ThiS is a small sulfur-carrier protein of thiamine biosynthesis, and the version targeted here came from Synergistota. The site addressed by the binder, a nanobody, spanned strands, helices and loops, including the target's C-terminal tail.

Target sequence: MIRLKIRPEYADLYGVDESSVLMPSAGETIRDYVVRSGIGKEENILPVVNNRTKPWNYSFSEGDVLEIYPMAASG

Starting nanobody: QVQLQESGGGLVQAGGSLRLSCAASGNTSGISRTGWYRQAPGKEREFVAGISSSGTRYADSVKGRFTISRDNAKNTVYLQMNSLKPEDTAVYYCAAYDSVRRSNYWGQGTQVTVSS

Modelled complex:
């Protein structure tokens, strides 16, 4: 199981939370997940896996914790 | 590729000010967004401030005290931190998004310590 944590700053800005999006799956890349999930646009997201930044083509391993931060200002 | 280097951290008394810099080097023409994040010991990392062509955004805990800005000629983003509190003590990281290469870059962090 992959755990998802949407940071409050991102949740407030874009109106989403863990209950309103599809969950990530092991073996899936971060980019593919973001495209299908309803969580938002790539350019608005700084993804962090297990407290480290990962490239967008990183594939989730079982037990990973994905955190979603806002990447910068957007109106 | 792009390298980000933070600088300007240090020890400061409460109420004081520091300016952090996030200098980008390499092929920087695709960078469209830059943000500052921080992590205190034993705490989760949090968003602090961000800048893009669309404007700026701040975490509620720093609004009115911190200002993010960009010097395009130097490929550098600054975080001006005023009215510092001990609660601002953390390692500060910058991160950037390159929309041409669709990649994130992350700096190594700079320590800010605010003594009471």
């Amino acid at each position: 199981m992959i755990r998802l944590k949407i940071r409050p700053e991102y949740a407030d800005l874009y109106g989403v939370d863990e209950s309103s999006v599809l969950m990530p799956s092991a073996g899936e890349t971060i980019r593919d997940y973001v495209v299908r999930s309803g969580i938002g646009k790539e350019e608005n997201i700084l993804p962090v896996v297990n407290n480290r930044t990962k490239p967008w083509n990183y594939s989730f391993s079982e037990g990973d914790v994905l955190e979603i931060y806002p990447m910068a200002a957007s109106g | 590729q792009v390298q980000l280097q933070e600088s300007g951290g240090g020890l400061v008394q409460a109420g004081g000010s520091l300016r952090l810099s996030c200098a980008a080097s390499g092929n920087t023409s695709g960078i469209s967004r830059t943000g500052w994040y921080r992590q205190a010991p034993g705490k989760e990392r949090e968003f602090v401030a961000g800048i893009s062509s669309s404007g700026t955004r701040y975490a509620d805990s720093v609004k009115g005290r911190f200002t993010i800005s960009r010097d395009n000629a130097k490929n550098t983003v600054y975080l001006q931190m005023n009215s510092l509190k001990p609660e601002d003590t953390a390692v500060y990281y910058c991160a950037a998004y390159d929309s041409v290469r669709r990649s994130n870059y992350w700096g190594q962090g700079t320590q800010v310590t605010v003594s009471s």

All structures were computed, and every verdict on binding was a prediction drawn from a modeled interface, not a measurement. Each trial mutated the best design so far, called the template, and was compared with it.

## Trial 1: G35W and Y97M

The binder's Gly35, in CDR1, had no steady target contact, while Tyr97, in CDR3, hydrogen-bonded to target Glu42 and rested against Glu42, Glu43 and Met71. The double mutant came out far behind in the prediction and could not be placed reliably. Crowding by tryptophan or loss of the tyrosine's contacts could have been responsible.

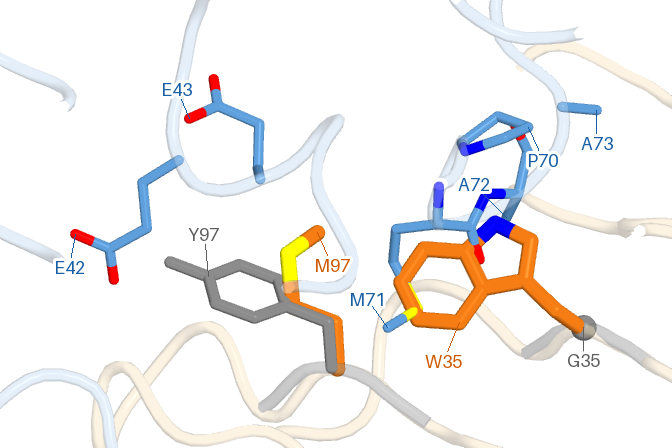
G35W and Y97M overlaid on the template's pose, with old side chains gray, new ones orange and target residues, including Glu42, Glu43 and Met71, blue. Here and below, any dashes link polar atoms that lie close in one sampled model; the text counts only contacts that most of the models share.

## Trial 2: G35S

The binder's Gly35, with no steady partner, was changed alone to serine. Even this small addition came out far behind, with no dependable binding mode. The position may have needed glycine's compactness or backbone freedom.

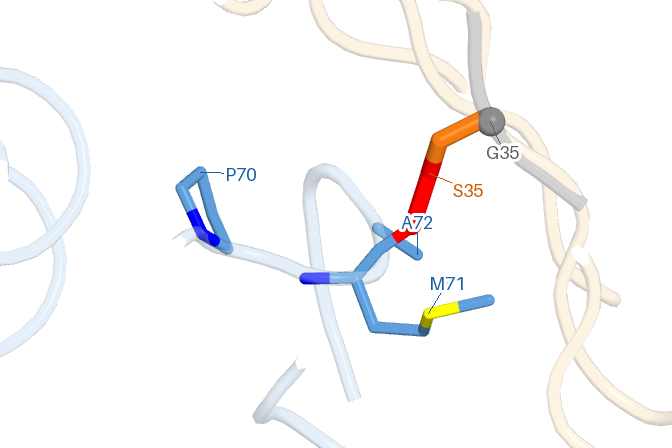
G35S beside target Pro70, Met71 and Ala72.

## Trial 3: G50L and T56Y

In the binder's CDR2, Gly50 grazed target Ala72 and Ala73, and Thr56 grazed Ala73. The pair fell behind in the prediction, and its placement was uncertain. Either larger side chain might have crowded the target's tail.

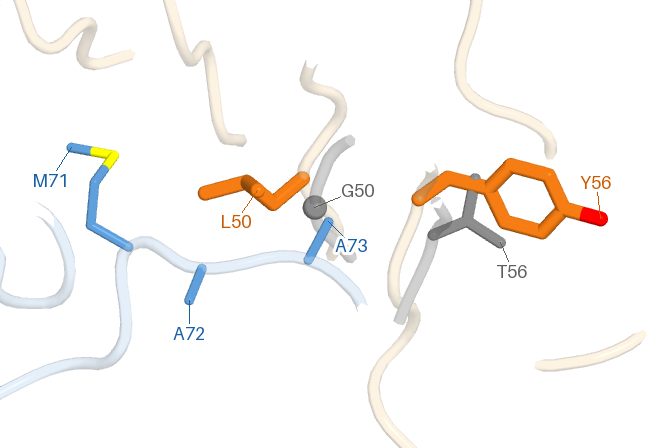
G50L and T56Y with target Met71, Ala72 and Ala73.

## Trial 4: G35D

Aspartate replaced the binder's Gly35, which lacked a consistent contact. The prediction put it far behind, without a settled pose. Aromatic, small polar and acidic replacements had all fared badly, suggesting little tolerance for a side chain here.

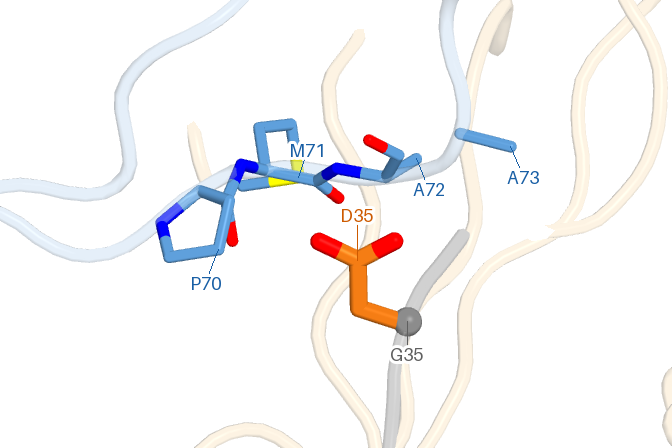
G35D overlaid on the template's pose, near target Pro70 through Ala73.

## Trial 5: N104P

The binder's Asn104, which lay against target Leu46 from CDR3, became proline. This variant came out behind, and no trustworthy complex emerged. Proline restricts the backbone and removes its amide hydrogen, so it may have distorted the loop.

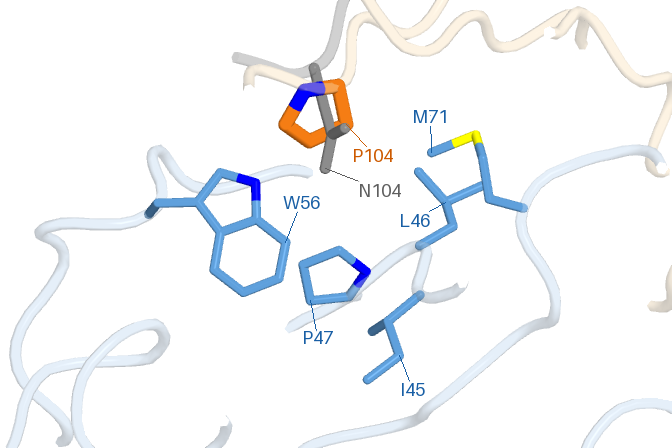
N104P among target Ile45, Leu46, Pro47 and Trp56.

## Trial 6: S103E

The binder's neighboring Ser103, which only brushed target Trp56, became glutamate. The mutant came out far ahead in the prediction and became the template.

Glu103 packed against target Pro55 and Trp56 and hydrogen-bonded to the Trp56 backbone. Binder Asn104 gained a hydrogen bond to the backbone of target Ile45, while binder Trp106 exchanged target Leu46 for Lys54 and Pro55. Glutamate's longer reach probably helped seat CDR3, and its charge may have suited nearby target Arg31.

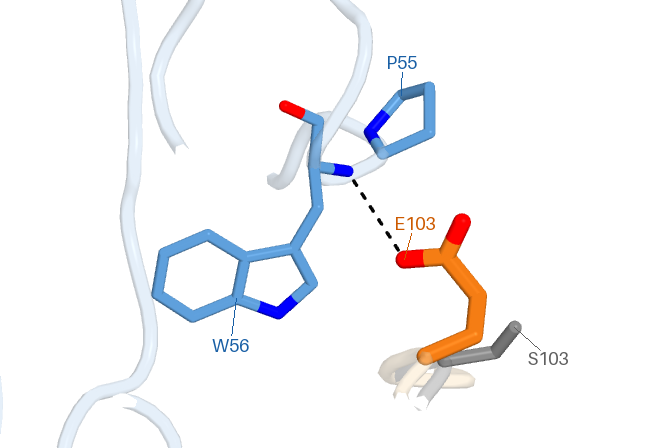
S103E with target Pro55 and Trp56.

## Trial 7: R102I

In the binder's CDR3, Arg102 formed a salt bridge with target Glu42 and a backbone hydrogen bond to target Arg31, whose like charge lay close. Isoleucine left the design far behind in the prediction, with no reliable pose. Losing the salt bridge likely outweighed any relief from repulsion.

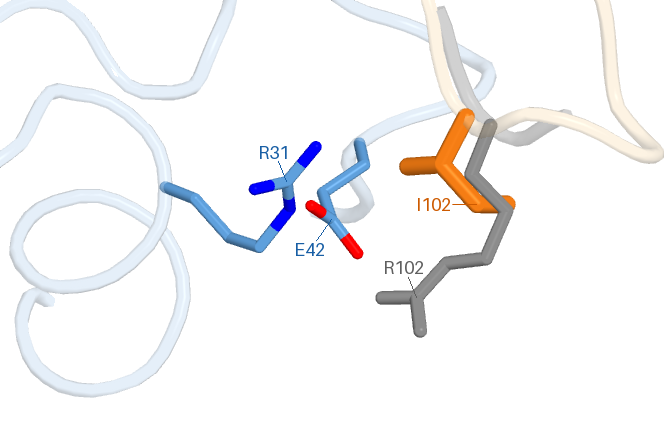
R102I with target Arg31 and Glu42.

## Trial 8: R57L and N104G

The binder's Arg57, in CDR2, contacted target Leu13 and Ala73, while its Asn104 touched target Leu46 and bonded to the Ile45 backbone. Together the mutations came out ahead, and both were carried forward.

Leu57 met target Leu13, Ala72 and Ala73, whereas Gly104 merely skimmed target Trp56, and CDR3 lost some other packing. Leucine plausibly suited the nonpolar patch, and glycine may have relaxed the loop, but neither was tested alone.

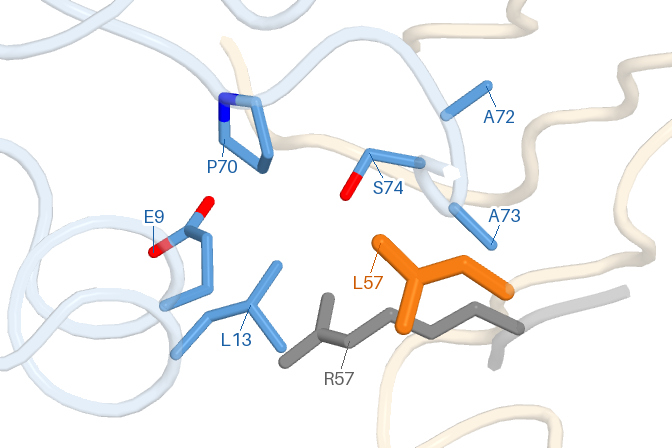
R57L near target Leu13, Ala72 and Ala73.

## Trial 9: R33N

The binder's Arg33, in CDR1, hydrogen-bonded to the backbones of target Glu43 and Ala73 and lay against Glu43, Met71 and Ala72. Asparagine moved the design ahead in the prediction and joined the template.

Asn33 kept the Glu43 bond and the packing with Glu43 and Met71, and binder Phe47 gained contact with target Met71. The shorter side chain may have let the target's tail settle more comfortably.

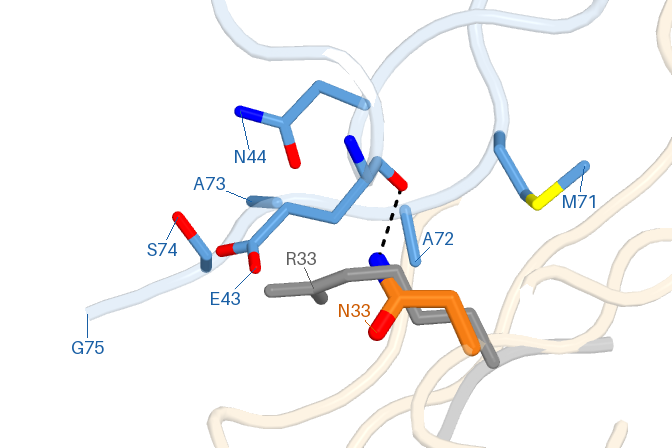
R33N with target Glu43, Asn44 and Met71 through Gly75.

## Trial 10: T34N and G104E

The binder's Thr34, in CDR1, lightly touched target Met71, as its Gly104 did target Trp56. This combination came out far behind.

Asn34 remained peripheral, while Glu104 packed against target Leu46, Pro47 and Trp56 and hydrogen-bonded to Trp56. However, binder Asn33, Arg45 and Phe47 lost contacts. Burying a charge in nonpolar surroundings may have been costly, although T34N could also have contributed.

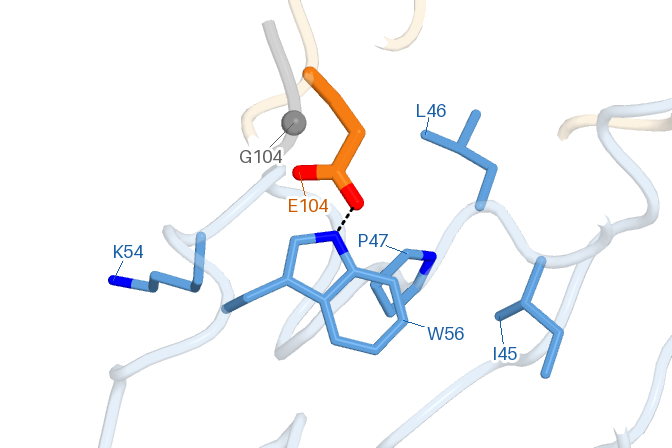
G104E among target Leu46, Pro47 and Trp56.

## Trial 11: G50S and L57R

The binder's Gly50 now grazed target Met71 and Ala72, and its Leu57 rested on target Leu13. With serine added and arginine restored, the design dropped far behind in the prediction and lacked a convincing pose. Earlier templates had accommodated Arg57, which cast more suspicion on serine without isolating it.

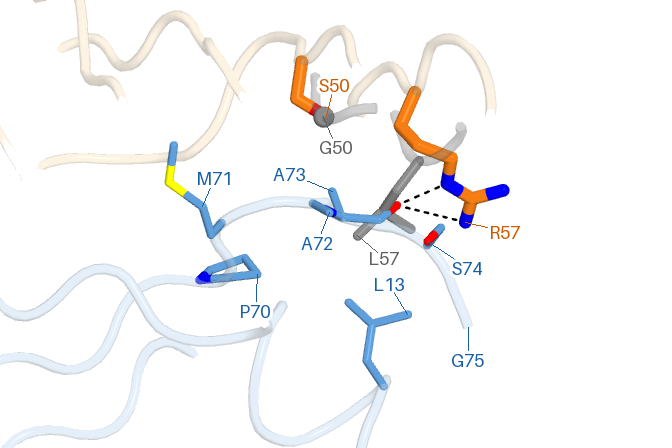
G50S and L57R with target Leu13 and Pro70 through Gly75.

## Trial 12: G50N

Asparagine alone replaced the binder's Gly50, at the edge of target Met71 and Ala72. It came out far behind, and its position on the target was unresolved. Every variant replacing this glycine had lost ground, perhaps because the tail needed the space.

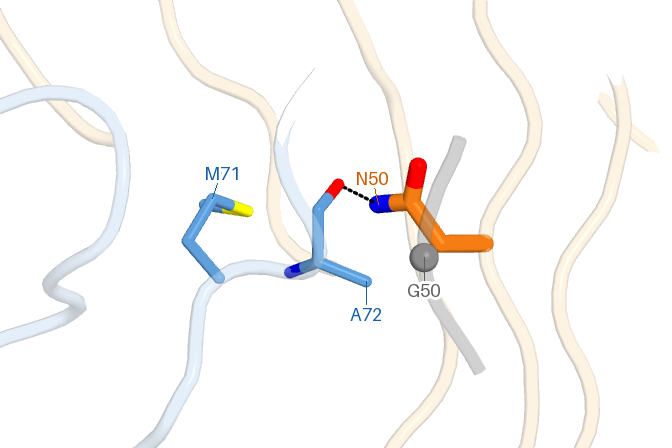
G50N beside target Met71 and Ala72.

## Trial 13: S52G

The binder's Ser52, in CDR2, hydrogen-bonded to the backbone of target Ala73. Glycine came out about level in the prediction, and the template kept serine. Gly52 only brushed target Ala72, so the lost bond apparently mattered little or was offset by flexibility.

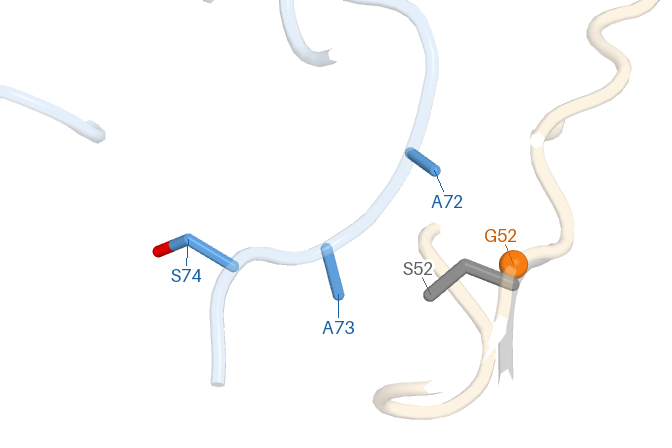
S52G with target Ala72, Ala73 and Ser74.

## Trial 14: T34W

The binder's Thr34, in faint contact with target Met71, became tryptophan. The prediction placed this mutant behind. Trp34 scarcely reached target Met71 and Ala72, and the contacts did not explain the decline.

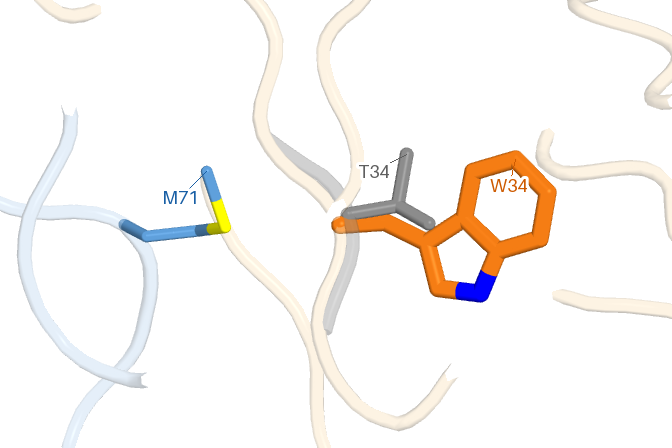
T34W near target Met71.

## Trial 15: R102N

The binder's Arg102, paired with target Glu42 and contacting target Arg31, became asparagine. The result came out far behind. Asn102 still leaned on Arg31 but lost the salt bridge and backbone hydrogen bond, and other contacts loosened. As with isoleucine, this suggested a need for a long, positive side chain.

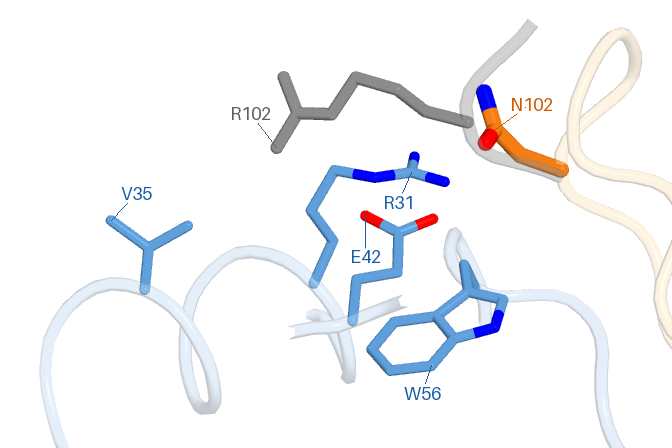
R102N with target Arg31, Val35, Glu42 and Trp56.

## Trial 16: L57I and Y97Q

The binder's Leu57 touched target Leu13, while its Tyr97 hydrogen-bonded to target Glu42 and lay against Glu42, Glu43 and Trp56. The pair finished far behind in the prediction.

Ile57 met target Ala72 instead, and Gln97 bonded to the backbone of target Ile45 and touched Met71. Binder Glu46 and Asp60 also approached the like charges of target Glu9 and Asp12. Losing the aromatic ring may have shifted the interface, but the mutations' effects could not be separated.

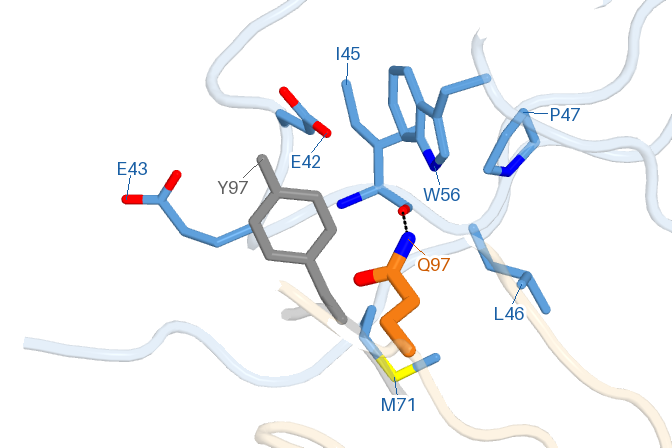
Y97Q among target Glu42, Glu43, Ile45, Trp56 and Met71.

## Trial 17: N33D

The binder's Asn33 bonded to the backbone of target Glu43 and packed against Glu43 and Met71. Aspartate came out far behind, with no credible pose. Though similar in shape, its side chain cannot donate a hydrogen bond, and its charge was probably unwelcome near target Glu42 and Glu43.

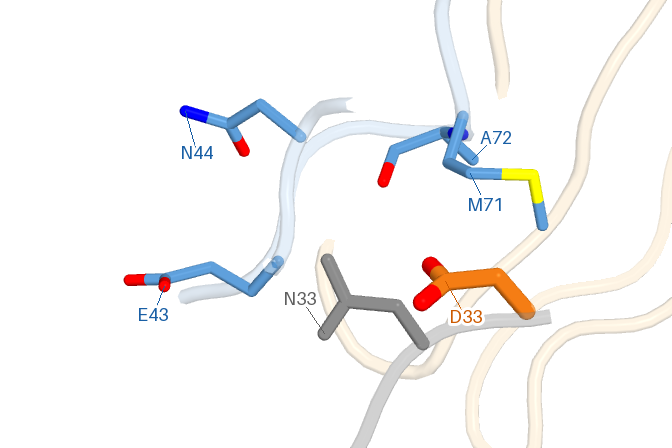
N33D with target Glu43, Asn44, Met71 and Ala72.

## The final design and the target's preferences

The best design was the template from trial 9, carrying R33N, R57L, S103E and N104G. It came out far ahead of the starting nanobody in the prediction, with a confidently modeled interface.

Final nanobody: QVQLQESGGGLVQAGGSLRLSCAASGNTSGISNTGWYRQAPGKEREFVAGISSSGTLYADSVKGRFTISRDNAKNTVYLQMNSLKPEDTAVYYCAAYDSVRREGYWGQGTQVTVSS

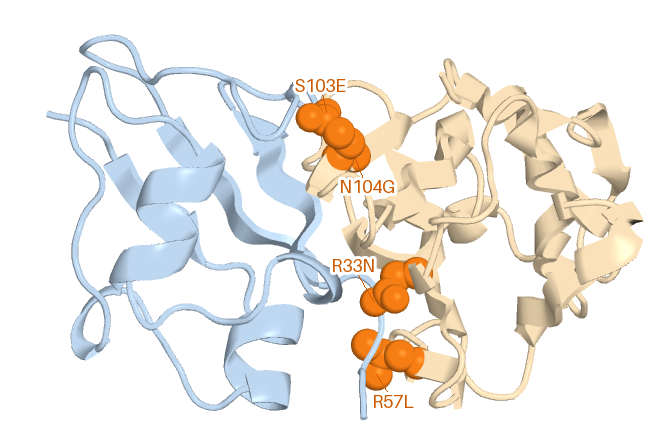
The final complex, with the target pale blue, the binder pale orange and side chains that differ from the start as orange spheres.

The predictions favored a binder whose framework covered the target's strands and adjoining loops. Binder Tyr37 and Ala95 met target Leu46, Phe47 met target Pro70 and Met71, and Trp106 met target Thr53 through Pro55. Binder Glu44 paired with target Lys5 and Arg7, and Arg45 bonded to target Thr53 and Tyr69. None of these binder positions was varied.

In CDR3, the predictions favored a long positive residue at 102 for target Glu42, and glutamate at 103, which in the final model formed a salt bridge with target Arg31. In CDR1, they favored a compact, neutral hydrogen-bond donor at 33. Binder Tyr97 beside target Glu42, nonpolar Leu57 against target Leu13, and binder Gly104 also appeared suitable, though that evidence came from paired mutations.

The changes to avoid in the binder, according to the predictions, were side chains at Gly35 or Gly50 near the target's tail, negative charge at 33, tryptophan at 34, loss of Arg102, and proline or possibly glutamate at 104.